# Redesigning a nanobody against a Methylobacterium DUF6894 protein

The target, a DUF6894 domain-containing protein from Methylobacterium (possibly a single domain of it): MRYFTDFTDDRGLSRDEEGLPFADCHAACLSATEALVEAAQDRLRVRADRPAPGDAGLVLETRVRDATGSTVFRARLTLDLDWQAADG

The starting binder, a nanobody (VHH): EVQLVESGGGLVQAGGSLRLSCAASGRTDSLKIMGWFRQAPGKERTFVARILLGSGSTYYADSVKGRFTISRDNAKNTVYLQMNSLKPEDTAIYYCAAGVGYFPGQRFDYWGQGTQVTVSS

Modelled complex:
């Protein structure tokens, strides 16, 4: 069956217009979840001089839609960085 | 800008094996996903396999599962498709695709020229 995987971060929504075939919803949802974790890891690797004092962290979200356009899965990854205010 | 160049296509007897290569060049540090698609004459291009470049996680179309293996050599910016137990139905032009997003299907922004695979009975 065809599933569509959308991605949202601080830069906006990336909408999947073509989709990919998956055996079932579970396979599509696991694939989307794995990609979400990798996106978070890459955001940390790409940000120069990380971690920087004051970085708030990341909020990333993925949504899986079926062929009818209905959302069948959502995953959100939130990384909160607390730079402990011991010196301030 | 990313360029993808496929190689390894050719003529092979049914039951045989072939390994396709896709070399990526240019601004490859932005790539997150690579995959293979194929198009038989007069048919729509269809998904074959993809790999997430960070984790190495793979996913395959049902029609090739157990026979085809996608892999990556990070040092060479190259992705491979090992095709075993080939059937005449596998005859198609095989396209390498790559994207800057992690999500299947939508984020294949770059495409190769294609390499012909012909499986004779």

Nothing was tested at the bench: all structures and effects on binding were computed predictions. Residues are numbered sequentially along each chain, not by an antibody scheme.

The starting site combined a target helix, bearing acidic Glu34, Glu38 and Asp42 around small Ala35, with neighbouring strands. The binder's CDR2 loop met target Ser31, Glu34 and Glu38, CDR1 reached target Asp42, and CDR3 lay across helix and strands. Framework residues Phe37 and Phe47 of the binder covered target Leu20.

In each round, a script changed the incumbent, meaning the best design so far, and the variant was compared with it.

## Round 1: p.Gln106Lys

Gln106 in CDR3, which only grazed target Asp16 and Glu18, became lysine. The variant ranked lower and was dropped. It could not be placed reliably on the target, so the cause was unclear, but adding a positive charge near acids was evidently not enough.

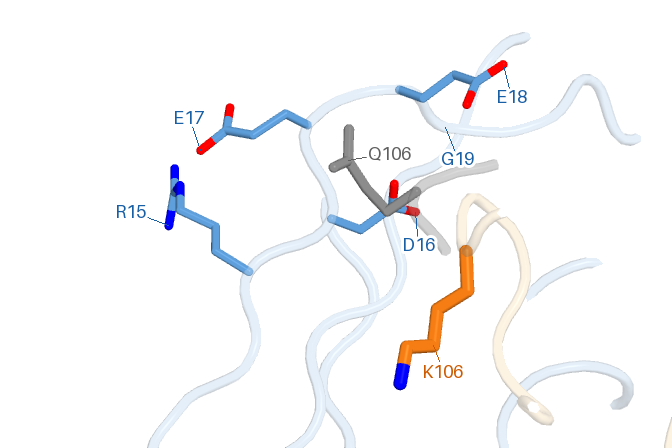
The p.Gln106Lys change beside target Asp16 and Glu18, with the old side chain in gray, the new one in orange and target residues in blue. Each close-up shows one of several predicted models, with close polar atoms joined by dashes; the discussion ignores those that don't recur across predictions.

## Round 2: p.Leu52Phe

Phenylalanine replaced CDR2's Leu52, which had rested against target Glu38. The modelled interface improved, and this design became the incumbent.

The ring lay across target Glu34, Ala35 and Glu38. Binder Arg50 also gained a salt bridge to target Glu34, and binder Tyr59 reached target Ala27. Alanine leaves a shallow hollow between longer side chains on a helix, and a broad ring probably covered it better than leucine had.

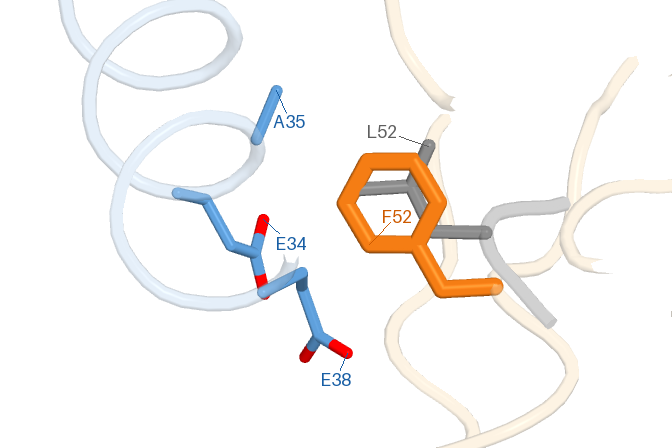
The p.Leu52Phe change with target Glu34, Ala35 and Glu38.

## Round 3: p.Tyr59Ile and p.Tyr102Asn

CDR2's Tyr59 had leaned on target Phe22 and Ala27. CDR3's Tyr102 had lain along target Ala35, Glu38, Ala39 and Asp42, hydrogen-bonding to the aspartate. With both replaced, the design ranked far lower. No dependable pose emerged. Losing aromatic surface was a plausible cause, though neither change could be blamed alone.

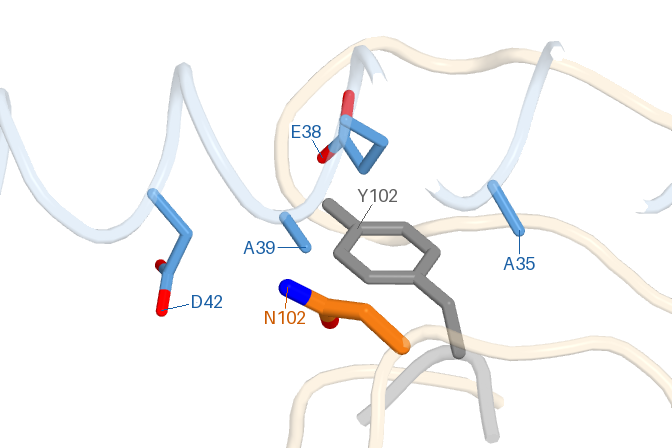
The p.Tyr102Asn change with target Ala35, Glu38, Ala39 and Asp42.

## Round 4: p.Phe52Ser and p.Tyr102Arg

Binder Phe52 and Tyr102, both lying on the target helix around Ala35 and Glu38, became serine and arginine. The variant ranked far below the incumbent. Its placement was uncertain; any attraction between arginine and the acidic helix apparently failed to make up for the missing rings.

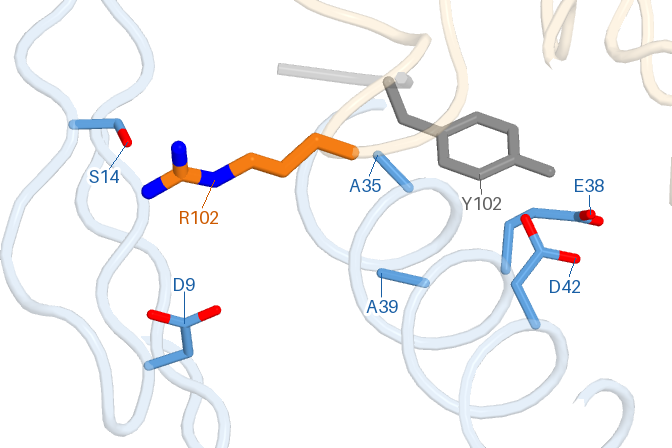
The p.Tyr102Arg change, overlaid on the incumbent's pose, near target Asp9, Glu38 and Asp42.

## Round 5: p.Tyr102Ile

Binder Tyr102, with its helix packing and hydrogen bond to target Asp42, was changed alone to isoleucine. The modelled interface deteriorated, so tyrosine stayed. Isoleucine still touched target Ala35, Glu38 and Asp42, but missed Ala39 and offered no hydrogen bond. In this pose, tyrosine's reach and hydroxyl seemed to matter.

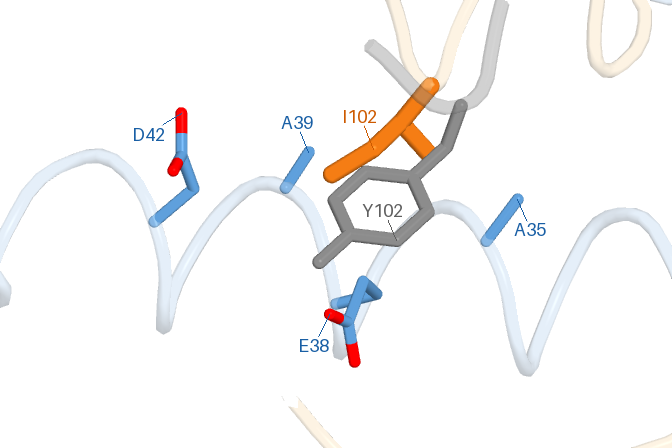
The p.Tyr102Ile change beside target Ala35, Glu38, Ala39 and Asp42.

## Round 6: p.Phe103Ala

Phe103 in CDR3, nestled among target Thr5, Phe7, Ala35, Leu36 and Thr62, was trimmed to alanine. The ranking was essentially unchanged, and the incumbent was kept. Alanine merely brushed target Thr5 and Ala35. The contacts did not explain why so much packing was dispensable, a reminder that a well-surrounded residue need not contribute much.

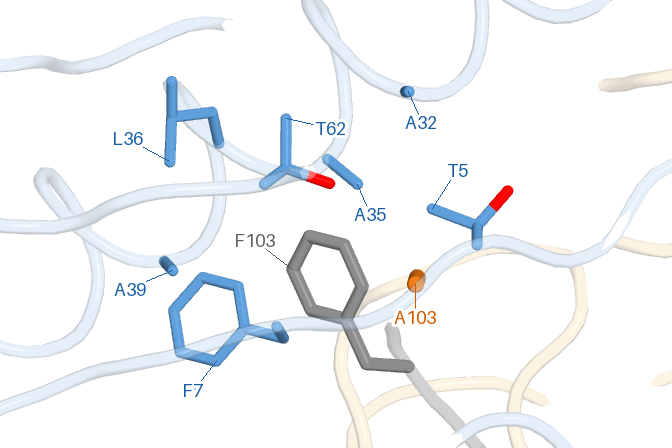
The p.Phe103Ala change among target Thr5, Phe7, Ala35, Leu36 and Thr62.

## Round 7: p.Ser57Leu

Leucine took the place of CDR2's Ser57, a hydrogen-bond partner of target Glu34. This design ranked lower. Leucine pressed against the same glutamate, while binder Tyr59 lost touch with target Ala27. A carboxylate is probably better served here by a hydroxyl than by a bulky hydrocarbon.

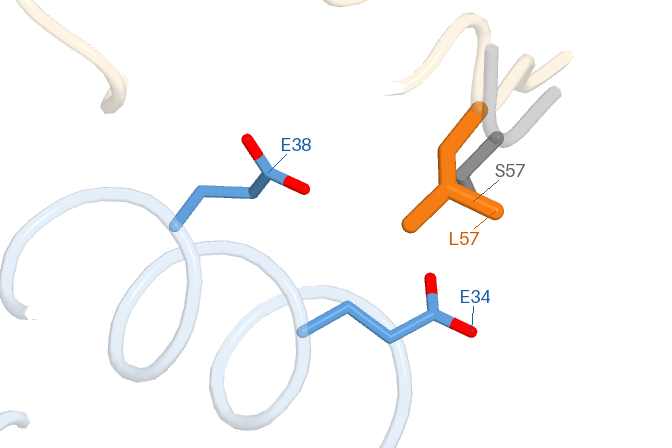
The p.Ser57Leu change with target Glu34 and Glu38.

## Round 8: p.Ser55Asn

Ser55 in CDR2, hydrogen-bonded to target Glu38, became asparagine. The result ranked below the incumbent and had no trustworthy pose. Asparagine can also donate hydrogen bonds, so serine's smaller size or its geometry may have been what suited this turn.

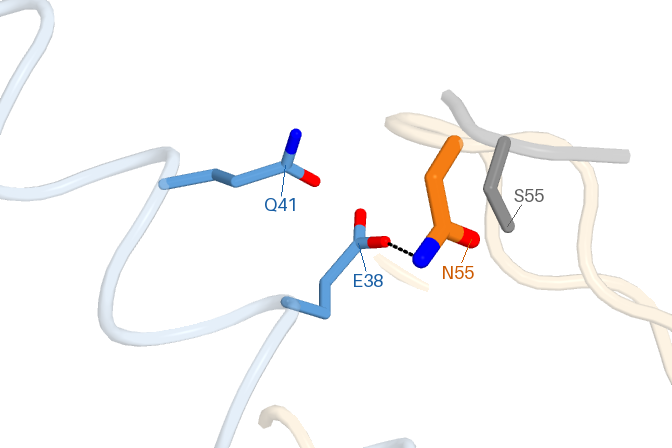
The p.Ser55Asn change near target Glu38 and Gln41.

## Round 9: p.Phe52Leu and p.Tyr102His

Binder Phe52, spanning target Glu34, Ala35 and Glu38, reverted to leucine, while binder Tyr102, bonded to target Asp42, became histidine. Together they ranked lower. The complex was too uncertain to read contacts from. Leucine had already been the poorer option in round 2, so histidine's own effect remained unknown.

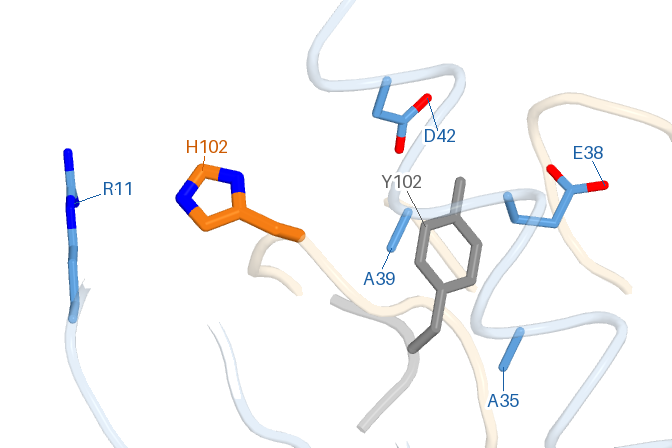
The p.Tyr102His change, overlaid on the incumbent's pose, with target Arg11, Ala35, Glu38 and Asp42.

## Round 10: p.Arg50Ser and p.Ser57Asn

In CDR2, Arg50 had hydrogen-bonded to target Ser31 and formed a salt bridge with target Glu34, which also accepted a hydrogen bond from binder Ser57. On changing both, the modelled interface deteriorated.

The nanobody shifted. Its Ser50 found no stable partner, and its Asn57 bonded to target Glu38 instead. Binder Tyr59 gained packing on target Glu34, but binder Lys32, Phe47 and Phe52 each lost some. The original pair may have helped hold CDR2 in register along the helix.

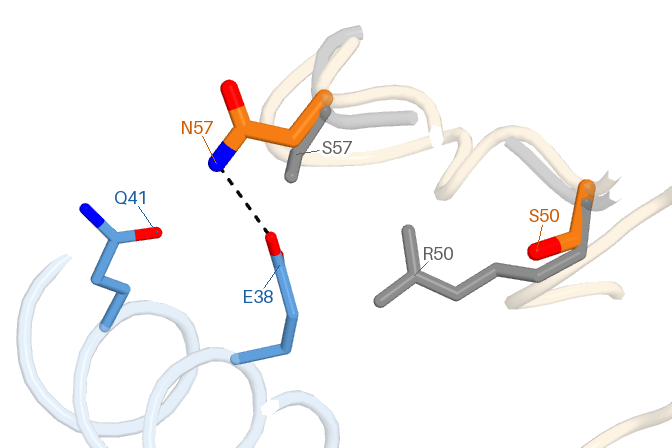
The p.Ser57Asn and p.Arg50Ser changes with target Glu38 and Gln41, the incumbent overlaid on the variant's pose.

## Round 11: p.Pro104Gly

Pro104 in CDR3, which sat against target Thr5 and Asp16, became glycine. The variant ranked far higher and took over as incumbent, now carrying Phe52 and Gly104.

Glycine only skimmed those same target residues, so new contacts did not account for the gain. Proline restricts the backbone, whereas glycine allows unusual angles and takes little room. The change may have relieved strain or crowding in the loop.

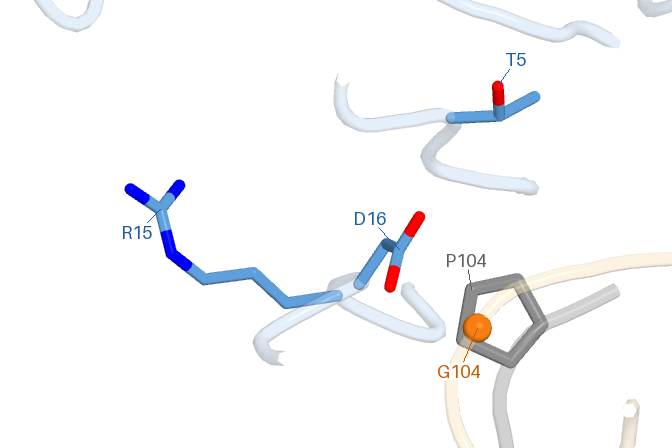
The p.Pro104Gly change beside target Thr5, Arg15 and Asp16.

## Round 12: p.Phe52Leu

Binder Phe52, still covering target Glu34, Ala35 and Glu38, was returned to leucine on its own. The modelled interface deteriorated sharply. Leucine reached both glutamates but not the alanine between them. Together with round 2, this suggested that covering target Ala35 was an important part of the ring's value.

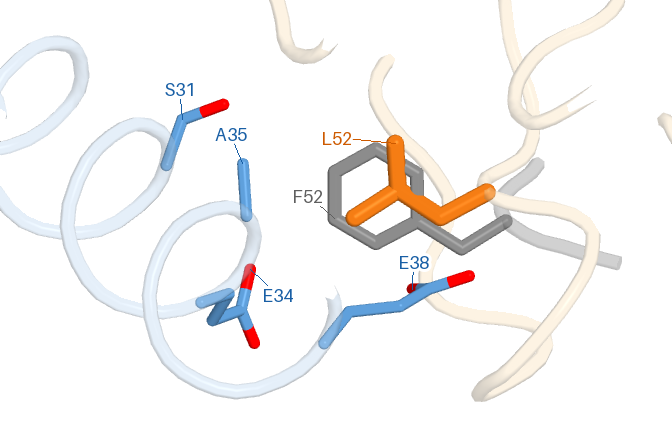
The p.Phe52Leu change with target Ser31, Glu34, Ala35 and Glu38.

## Round 13: p.Phe103Tyr and p.Gly104Thr

Binder Phe103 had occupied the patch around target Phe7 and Leu36, with binder Gly104 lightly touching target Thr5 and Asp16. Substituting tyrosine and threonine gave a design that ranked far lower.

In an altered pose, the tyrosine kept target Phe7 and hydrogen-bonded to target Ser14, while the threonine made only glancing contacts. Binder Arg107 lost its hold on target Asp16 and Leu20. Putting a side chain back at position 104 may have undone glycine's benefit, but the two changes were not separated.

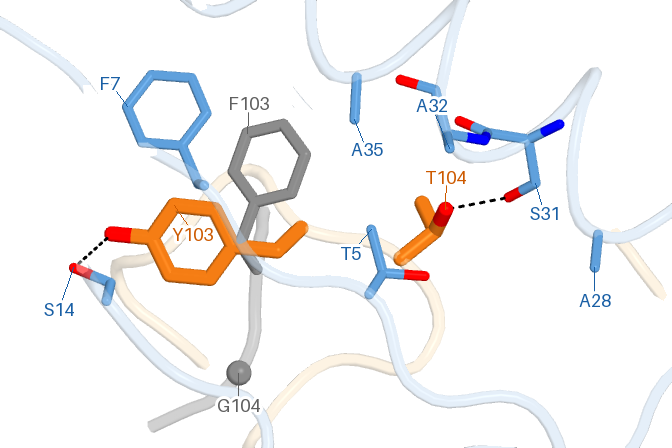
The p.Phe103Tyr and p.Gly104Thr changes among target Thr5, Phe7, Ser14 and Ser31.

## Round 14: p.Phe52Arg and p.Arg107Ser

Arginine replaced binder Phe52 on the helix, and serine replaced CDR3's Arg107, which had paired with target Asp16 and lain against target Leu20. The design ranked much lower.

Binder Arg52 made attractive-looking contacts: hydrogen bonds to target Ser31, a salt bridge to Glu34 and packing on Ala35. Binder Ser107 had no lasting partner. The cost could have come from losing either original side chain, or from placing another positive charge beside binder Arg50.

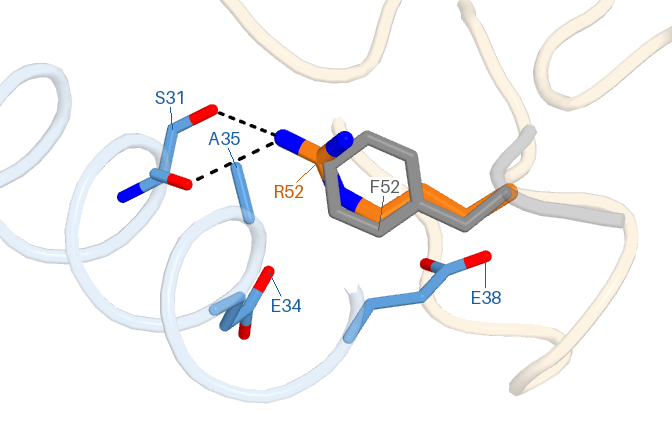
The p.Phe52Arg change with target Ser31, Glu34, Ala35 and Glu38.

## Round 15: p.Tyr59Arg

Binder Tyr59, which touched target Phe22 and Ala27 and hydrogen-bonded to the backbone of target Ala23, became arginine. The modelled interface deteriorated greatly.

The arginine turned to target Ser31 and Glu34, forming a salt bridge with the latter. Binder Arg50 and Ser57 lost their hydrogen bonds to those residues, and binder Phe47 left target Pro21. The newcomer seemingly abandoned a useful patch to compete for partners already taken.

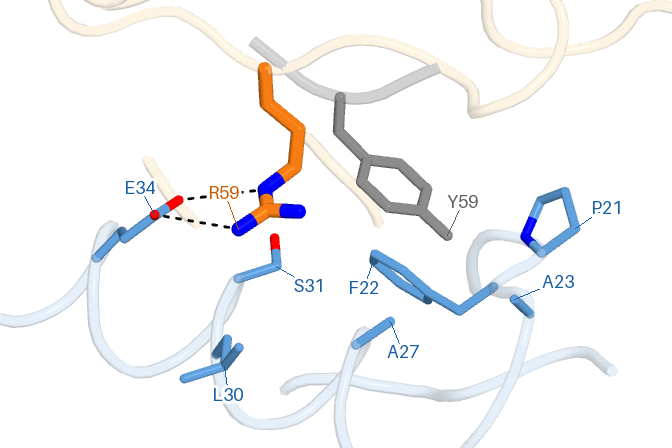
The p.Tyr59Arg change near target Phe22, Ala23, Ala27, Ser31 and Glu34.

## Round 16: p.Lys32Pro and p.Tyr102Gln

CDR1's Lys32 had formed a salt bridge with target Asp42. Binder Tyr102 had hydrogen-bonded to that same residue while covering target Ala35, Glu38 and Ala39. With proline and glutamine in their places, the design ranked higher and became the incumbent.

Both new residues made only faint contact, proline with target Glu38 and Asp42, and glutamine with target Phe7 and Arg11. The pose moved, however. Binder Ser30 now hydrogen-bonded to target Asp42, and the backbone of binder Gly54 to target Glu38. Binder Phe103 left target Thr5, Phe7 and Ala35 for Ser14. The gain probably arose from this rearrangement and could not be assigned to either change alone.

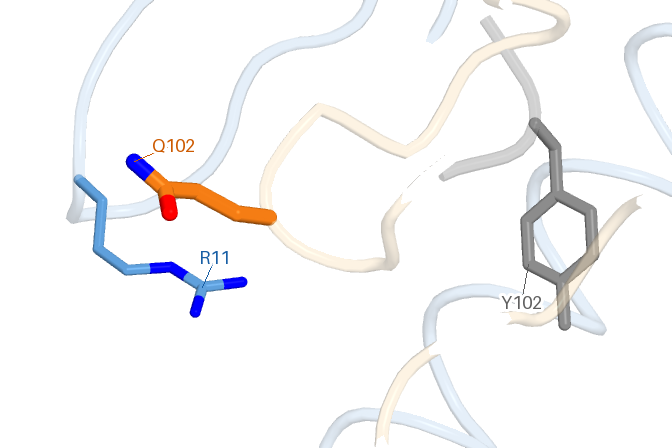
The p.Tyr102Gln change near target Arg11, with the earlier binder overlaid on the variant's pose.

## Round 17: p.Leu31His

Leu31 in CDR1, in marginal contact with target Asp42 and Arg45, became histidine. The variant ranked far lower. Histidine made no consistent contact, and the binder lost the links from its Ser30 to target Asp42, its Phe37 to target Leu20 and its Arg50 to target Glu34. Leucine may have supported the loop's shape and thereby the seating of the whole nanobody.

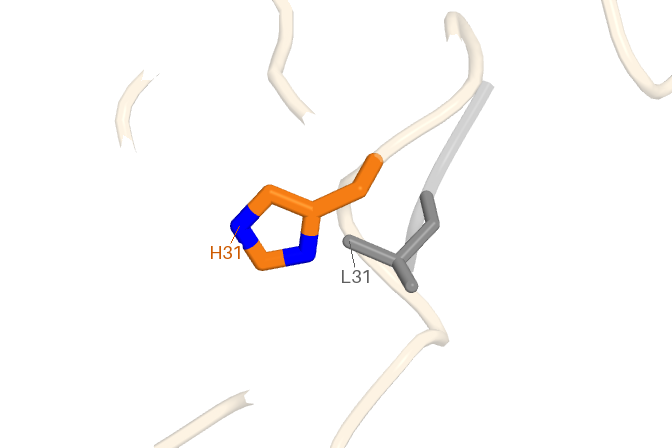
The p.Leu31His change, with the incumbent overlaid on the variant's pose and no target residue near enough to draw.

## Round 18: p.Pro32Tyr and p.Tyr59Pro

Binder Pro32, at the fringe of target Glu38 and Asp42, became tyrosine, and binder Tyr59, against target Phe22 and Ala23, became proline. This pair ranked far below the incumbent, with no reliable placement. Proline at 59 removed the ring and hydroxyl and might have distorted its strand, although added bulk at 32 could also have contributed.

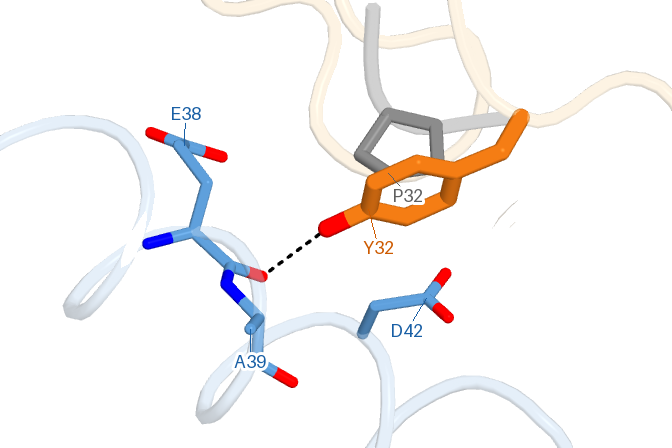
The p.Pro32Tyr change beside target Glu38, Ala39 and Asp42.

## Round 19: p.Arg50Asn and p.Phe103Leu

Asparagine replaced binder Arg50, the partner of target Ser31 and Glu34, and leucine replaced binder Phe103, which lay against target Ser14. The design ranked much lower and was not kept. Its pose was unresolved. Loss of the arginine's salt bridge would fit round 10, but Phe103 might also have mattered in its new location.

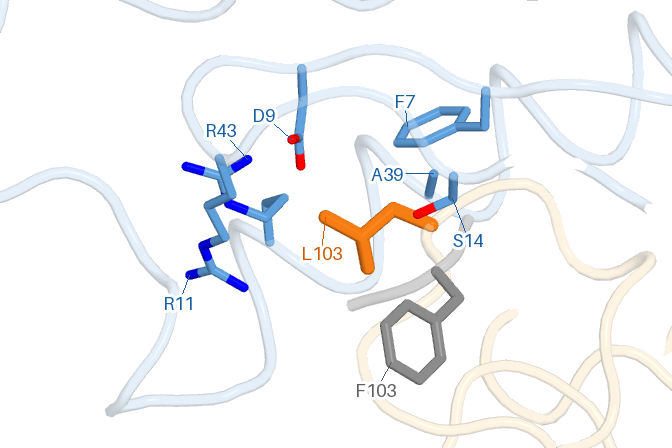
The p.Phe103Leu change among target Phe7, Asp9, Arg11 and Ser14.

## The resulting design

The best design came from round 16 and carried p.Lys32Pro, p.Leu52Phe, p.Tyr102Gln and p.Pro104Gly. It ranked far higher than the starting nanobody, and its interface was predicted with confidence.

Its sequence: EVQLVESGGGLVQAGGSLRLSCAASGRTDSLPIMGWFRQAPGKERTFVARIFLGSGSTYYADSVKGRFTISRDNAKNTVYLQMNSLKPEDTAIYYCAAGVGQFGGQRFDYWGQGTQVTVSS

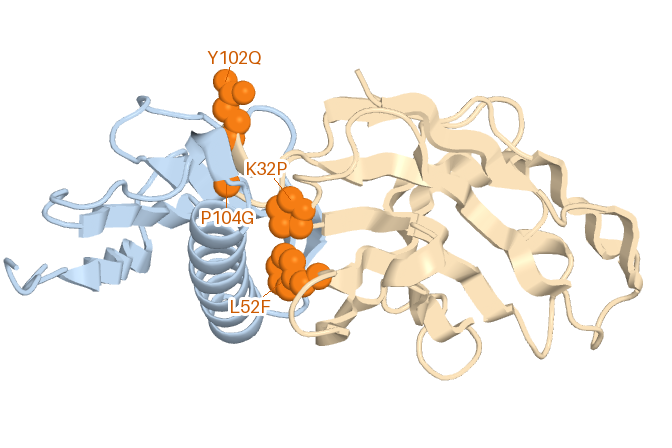
The whole final complex, with the target in pale blue, the binder in pale orange and side chains that differ from the start as orange spheres.

## What this target wants from a binder

The predictions favored a CDR2 that met the acidic helix with an aromatic ring surrounded by polar partners. Binder Phe52 covered target Ala35 and the flanking glutamates, long, positive Arg50 reached target Ser31 and Glu34, and the small hydroxyls of Ser55 and Ser57 served target Glu38 and Glu34. Arg50 was only ever changed alongside another residue, so its importance was less certain.

Along the strands, they favored tyrosine at binder position 59, against target Phe22 and the Ala23 backbone. Binder Phe37, Phe47 and Phe108, none of them varied, gathered around target Leu20. Neutral Gln106 was preferred to lysine and ultimately hydrogen-bonded to target Thr5 and Ser31.

Some preferred binder residues seemed to act through loop shape: glycine at 104, leucine at 31, and Pro32 with Gln102 as a pair. The predictions argued against leucine at 52 or 57, asparagine at 55, histidine at 31 and arginine at 59. They also gave no support to adding positive charge simply because the site was acidic: every variant that introduced lysine or arginine ranked lower, even when a new salt bridge formed.